Mutating a minibinder against a RelE family toxin

The target was a bacterial RelE family protein, the toxin component of a toxin-antitoxin system. The site lay across two helices, the loop between them and a neighboring strand, where hydrophobic side chains formed a patch bordered by charged ones.

Target sequence: MHVIFYETENGTAPAKDFIFSLDPKLKAKVLYVIDKLESRGSNLRLPDSKELSDGIFELRAISGNNIARVLYFFIVGNTAVLTNGFIKKTRKTPPNQILLAKKYRDDYKRRNPV

Starting minibinder, 77 residues: MSVLERIEKRLNEAVEFYGKMRFNAEDFIKDDLKQIASEEIKAAGLENSPEFKEISKEAKKKIRKALKEIKEKRKKQ

Folding the sequences together gives this model.
Amino acid sequence: MHVIFYETENGTAPAKDFIFSLDPKLKAKVLYVIDKLESRGSNLRLPDSKELSDGIFELRAISGNNIARVLYFFIVGNTAVLTNGFIKKTRKTPPNQILLAKKYRDDYKRRNPV
Amino acid sequence: MSVLERIEKRLNEAVEFYGKMRFNAEDFIKDDLKQIASEEIKAAGLENSPEFKEISKEAKKKIRKALKEIKEKRKKQ
Repeated sequence: MHVIFYETENGTAPAKDFIFSLDPKLKAKVLYVIDKLESRGSNLRLPDSKELSDGIFELRAISGNNIARVLYFFIVGNTAVLTNGFIKKTRKTPPNQILLAKKYRDDYKRRNPV
Repeated sequence: MSVLERIEKRLNEAVEFYGKMRFNAEDFIKDDLKQIASEEIKAAGLENSPEFKEISKEAKKKIRKALKEIKEKRKKQ
């Protein structure tokens, strides 16, 4: 499976920028889980991935007490699109992060029609 | 250790890390290597120095070498 980063019209890449902001150990853990997503695609399961809502999925990485999540969705052509990431501070994925991922998905699909 | 030696050391670590992975977003990897060089140049206080252009030129050569080495290691997978 191919993994790509969503970019806004302005060229900002929220998930990419999030990953670059992480401390080295947590960044490496996120990249290993992305590597697993490229290897396993839609077969990636807990503990590395979980489906959240309406085709939005989350990659799950941990380093010590730091928990990172990166949201993504699938498109045609055997491709996963990473939308946004965040540090997990609560037990549940914040609803606003899921809504943001859906907004980015809508923008991606609008600018990249099938 | 000079700024270029620190850059090379960190780029070699990145070569070992990415060379073992299937993750193939080449633009992402290239940007990560550029960030390594930028961080070291800034930490050395050379971002606004007369040497900046020459150091940046040498860092770009090391980044191209590192990208080539990553590709070579992946072919050996």

All structures and binding effects described here were computed, and none was measured. In the starting model, the binder met the target with its first two helices and their connecting loop. Each trial made one mutation in the running best, initially this starting design.

In trial 1, Phe28Leu was judged a likely setback. Phe28, in the binder's second helix, had nestled among the target's Phe5, Lys16, Ile19, Phe20 and Leu31. The leucine variant could not be placed reliably on the target, so there were no new contacts to explain the result. Phenylalanine stayed.

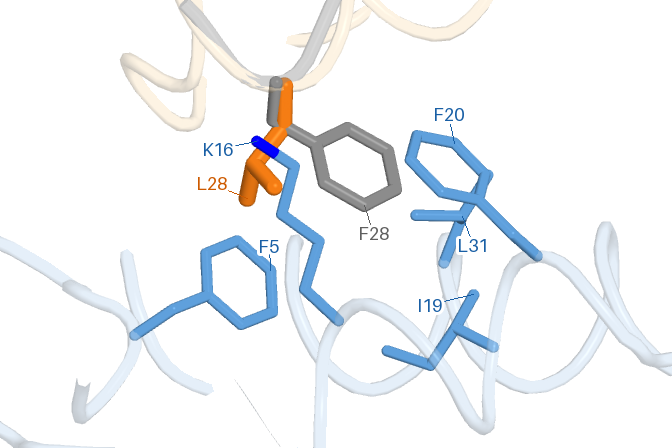
Phe28Leu overlaid on the earlier pose near target Phe5, Lys16, Ile19, Phe20 and Leu31, with the old side chain gray, the new one orange and target residues blue. These views use one predicted model apiece and draw its polar contacts as dashes; only those that persist from model to model count as bonds in the text.

In trial 2, Asp27Arg seemed unfavorable to predicted binding. The binder's Asp27, also in the second helix, had just grazed the target's Lys16. No dependable pose emerged, but putting a positive charge near that lysine plausibly caused repulsion. The mutation was dropped.

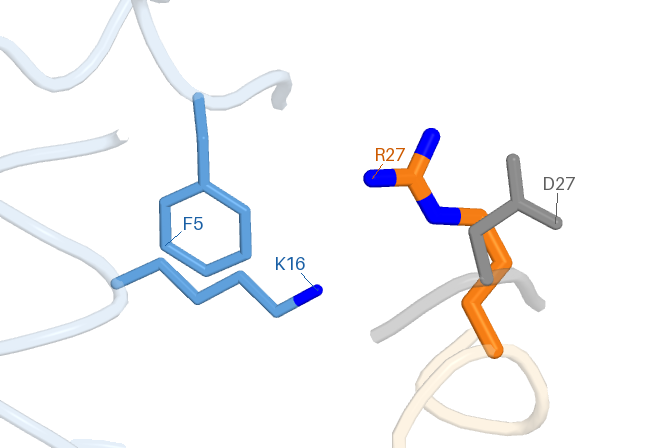
Asp27Arg beside target Phe5 and Lys16.

With Met21Tyr in trial 3, the target was expected to find the binder a far looser partner. Met21, in the binder's loop, had rested against the target's Leu31, Tyr32 and Asp35. The variant's placement was uncertain, though a rigid ring may fit poorly where flexible methionine had lain. Methionine was retained.

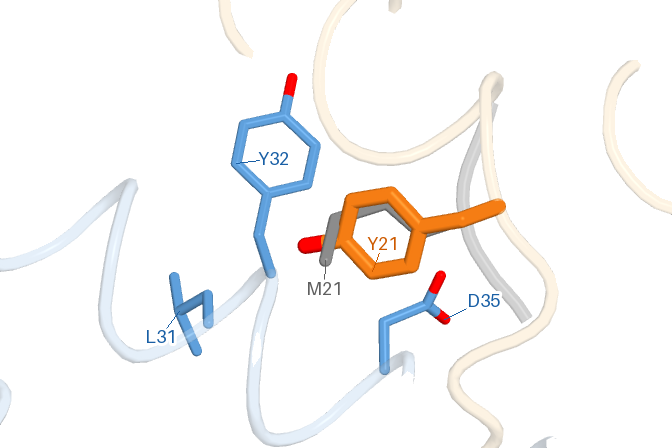
Met21Tyr overlaid on the earlier pose, with target Leu31, Tyr32 and Asp35.

In trial 4, Met21Asn was predicted to make a poorer binder than the running best. Again the model settled on no trustworthy arrangement. Short, polar asparagine presumably could not replace methionine's hydrophobic contact with the target's Leu31, and the starting design stood.

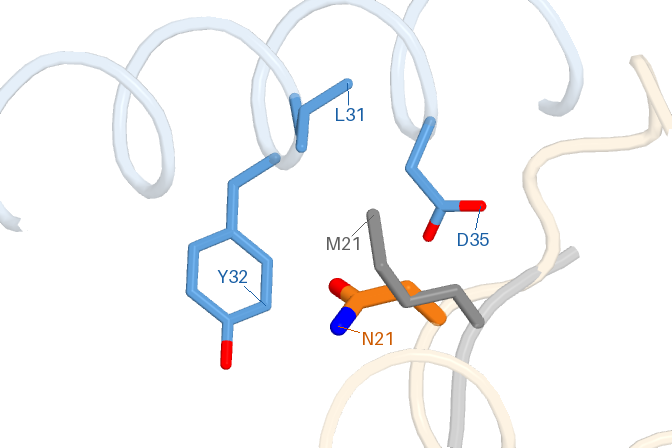
Met21Asn overlaid on the earlier pose, with target Leu31, Tyr32 and Asp35.

Trial 5 brought Asp32Asn, and the computed verdict was stabilizing for binding. In the binder's second helix, Asp32 had touched the target's Phe20 and formed a salt bridge with its Lys27. Neutral asparagine lay against target Pro24 and Lys27 instead. Binder Phe23 gained target Val3 and Asp35, while target Leu31 exchanged contacts with binder Phe17 and Phe23 for one with Ala25. Binder Asp31 lost its salt bridge to target Lys16. The rearranged packing may have outweighed the lost charge pairs, and this variant became the running best.

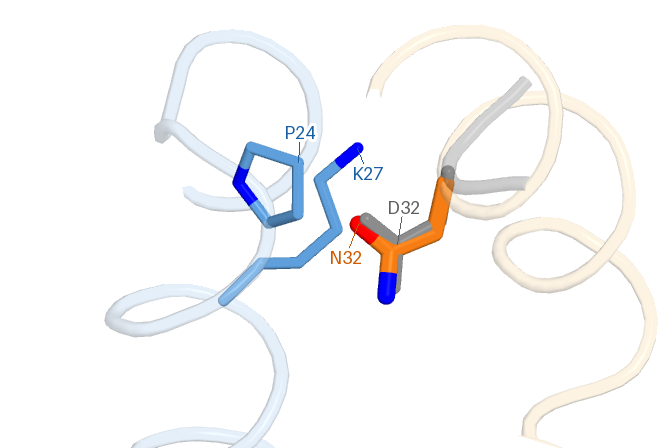
Asp32Asn near target Pro24 and Lys27, with the old binder overlaid on the new pose.

In trial 6, Met21Tyr on this new background was likely a large setback. The binder's methionine had been touching target Leu31 and Asp35. With tyrosine there was no credible pose, so poor fit remained only a guess, and the mutation was discarded.

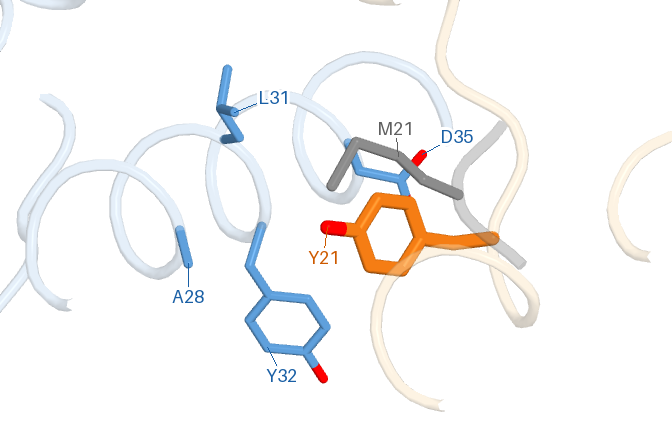
Met21Tyr among target Ala28, Leu31, Tyr32 and Asp35.

In trial 7, Phe17Glu appeared unfavorable to binding in the model. Phe17, in the binder's first helix, had covered the target's Ala28 and Tyr32, whereas glutamate only brushed those residues and Lys29. Binder Phe23 also lost target Val3, and binder Asp27 lost the packing and salt bridge it had by then made with target Lys16. Despite new contacts from binder Tyr18 to target Ala28 and binder Asn32 to the target's Pro24 backbone, a charged group seemed a poor substitute for the ring. Phe17 stayed.

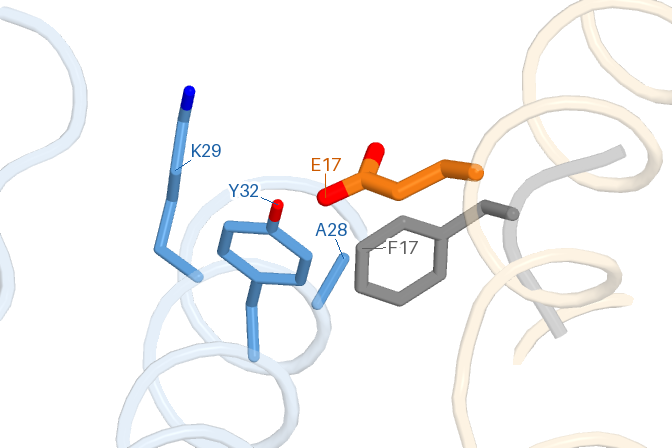
Phe17Glu facing target Ala28, Lys29 and Tyr32.

With Asn32Ser in trial 8, the target was predicted to find the binder a much tighter partner. Asparagine had pressed against the target's Pro24 and Lys27, which the smaller serine hardly reached. Binder Gln35 gained a hydrogen bond to the backbone of target Leu22, and binder Tyr18 met target Ala28, although binder Asp27 lost its hold on target Lys16. Less bulk at position 32 may have let its neighbors settle more favorably. The serine variant became the running best.

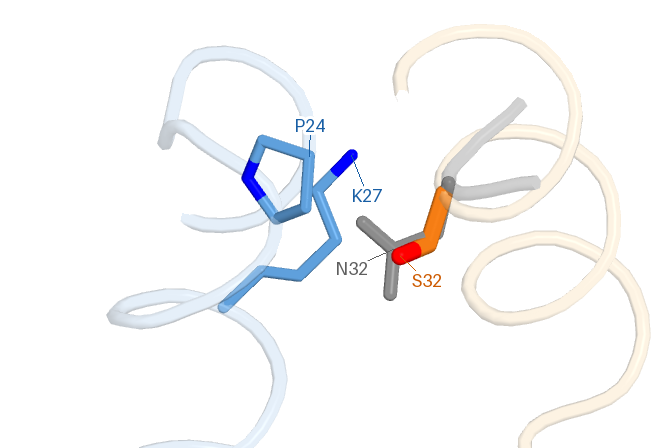
Asn32Ser next to target Pro24 and Lys27.

In trial 9, Gln35Trp was predicted to leave a far poorer binder. Gln35, in the second helix, had touched the target's Pro24 and hydrogen-bonded to its Lys27 and Leu22 backbone. Tryptophan lay against target Asp23 and Pro24 without those bonds. Binder Tyr18 and Glu39 lost target Ala28 and Pro24, respectively, though binder Asp27 regained target Lys16. Extra surface apparently could not replace an amide that both donates and accepts hydrogen bonds, and glutamine was kept.

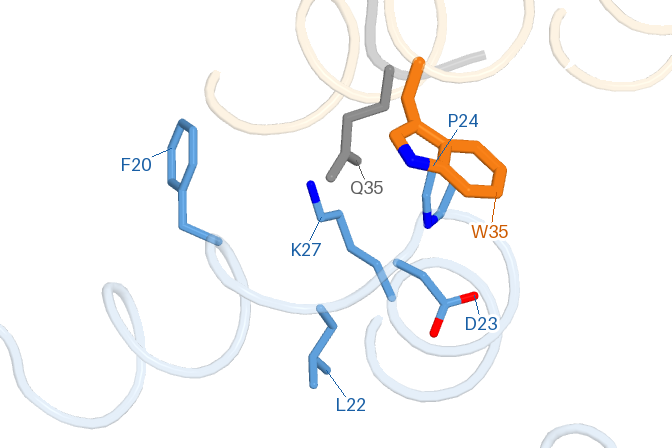
Gln35Trp with target Phe20, Leu22, Asp23, Pro24 and Lys27.

Trial 10 repeated Phe17Glu, and the computed verdict was strongly destabilizing for binding. This time glutamate formed a salt bridge with the target's Lys29, but gave up the ring's packing against target Ala28 and Tyr32. That charge pair probably repaid little of the lost hydrophobic contact. The running best was unchanged.

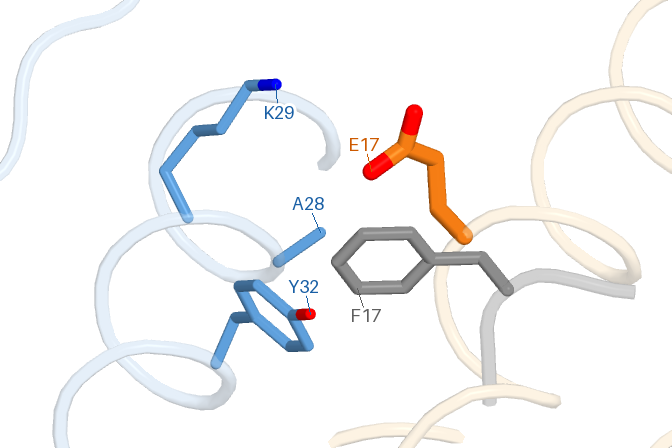
Phe17Glu beside target Ala28, Lys29 and Tyr32.

In trial 11, Phe28Tyr was likely a major setback. Tyrosine kept all of phenylalanine's partners, reached target Lys27 and hydrogen-bonded to the backbone of target Lys16. Binder Phe23 and Asp27 regained target Leu31 and Lys16, respectively, while binder Tyr18 lost target Ala28. These contacts did not readily explain the result. Perhaps the hydroxyl crowded a largely hydrophobic pocket or was costly to bury. The mutation was dropped.

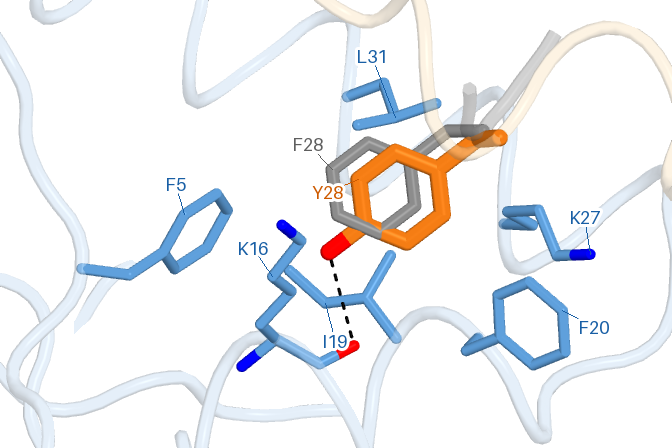
Phe28Tyr among target Phe5, Lys16, Ile19, Phe20, Lys27 and Leu31.

In trial 12, Phe28Leu seemed favorable to predicted binding when placed in the running best. Leucine touched the same target residues as phenylalanine: Phe5, Lys16, Ile19, Phe20 and Leu31. Binder Asp27 recovered its salt bridge to target Lys16, and binder Ala25 lost target Leu31. The mutation had fared worse in trial 1, when position 32 held aspartate, so Ser32 may have seated the helix in a way that suited a smaller hydrophobic side chain. Leu28 was carried forward with Ser32.

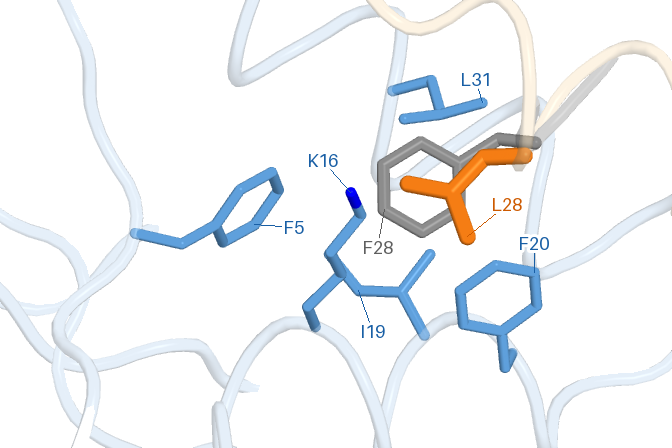
Phe28Leu among target Phe5, Lys16, Ile19, Phe20 and Leu31.

With Gln35Trp in trial 13, the target was expected to find the binder a much looser partner. The variant had no reliable placement, but losing glutamine's hydrogen bonds to target Leu22 and Lys27 was again a plausible cause. Gln35 remained.

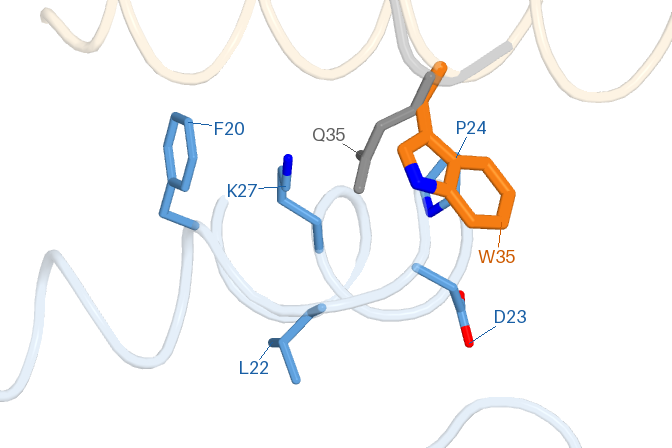
Gln35Trp near target Phe20, Leu22, Asp23, Pro24 and Lys27.

In trial 14, Arg22Lys was predicted to leave binding about the same. This binder loop residue hydrogen-bonded to the target's Asp35 through its own backbone, both before and after. Keeping that bond and the positive charge probably made the swap harmless, and arginine stayed.

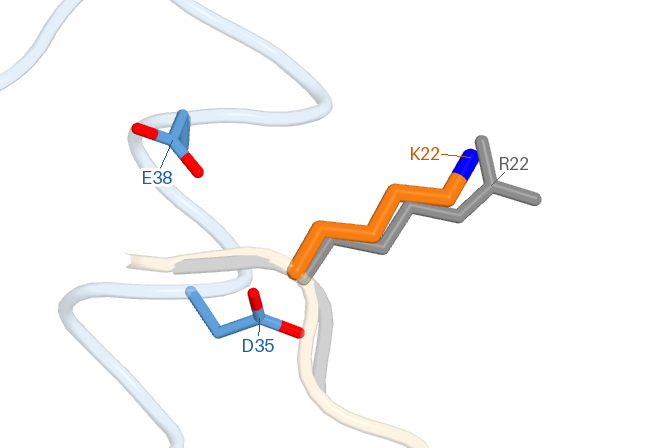
Arg22Lys beside target Asp35 and Glu38.

Trial 15 repeated Asp27Arg, and the computed verdict was strongly destabilizing for binding. Both side chains touched the target's Phe20, but aspartate's salt bridge with target Lys16 gave way to two positive charges close together. Repulsion was the likely cause, and aspartate was retained.

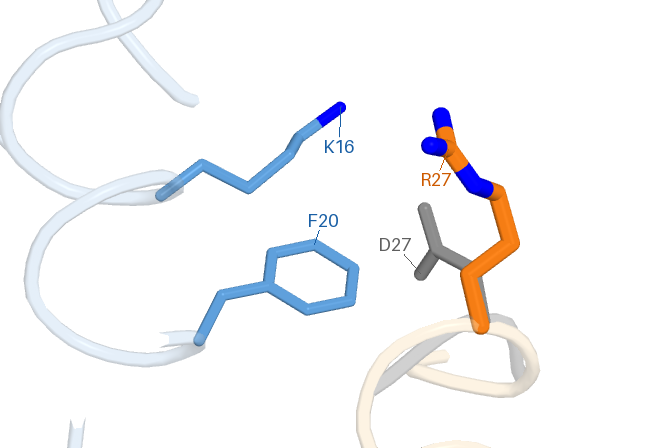
Asp27Arg next to target Lys16 and Phe20.

In trial 16, Met21Tyr was likely a large setback. Methionine had contacted the target's Leu31 and Asp35, while tyrosine lay against its Tyr32 and Asp35. The ring apparently could not reach Leu31 as the flexible chain had, and the mutation was not kept.

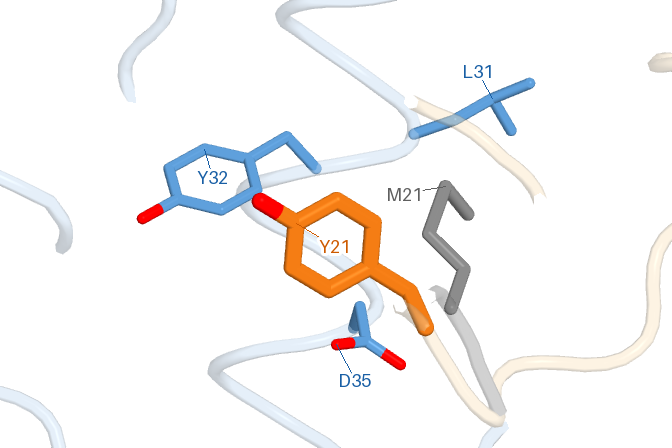
Met21Tyr with target Leu31, Tyr32 and Asp35.

The best design overall came from trial 12 and carried Phe28Leu + Asp32Ser, the serine having arrived by way of asparagine. It was predicted to bind far better than the starting design, with a confidently modelled interface.

Final sequence: MSVLERIEKRLNEAVEFYGKMRFNAEDLIKDSLKQIASEEIKAAGLENSPEFKEISKEAKKKIRKALKEIKEKRKKQ

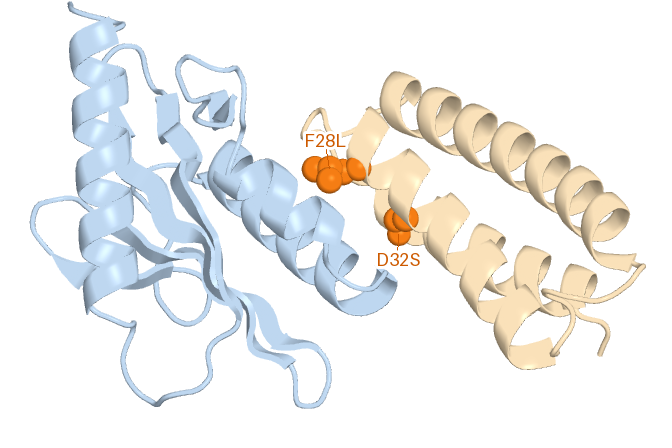
The final complex, with the target pale blue, the binder pale orange and the side chains from Phe28Leu + Asp32Ser as orange spheres.

For this target, the predictions favored a hydrophobic center with well-placed polar edges. On the binder, that meant aromatic Phe17 against target Ala28 and Tyr32, flexible Met21 against target Leu31, and a nonpolar residue at 28, preferably leucine once Ser32 was present. Binder Tyr18 and Phe23 added packing but were never mutated, and the backbone at 22 and 23 hydrogen-bonded to target Asp35 and Glu38. Along the second helix, the models preferred an acidic residue at 27 facing target Lys16, a small neutral one at 32, and glutamine at 35 to bond with target Leu22 and Lys27. They disfavored glutamate at 17, tyrosine or asparagine at 21, arginine at 27, tyrosine at 28 and tryptophan at 35, even where those side chains made new contacts.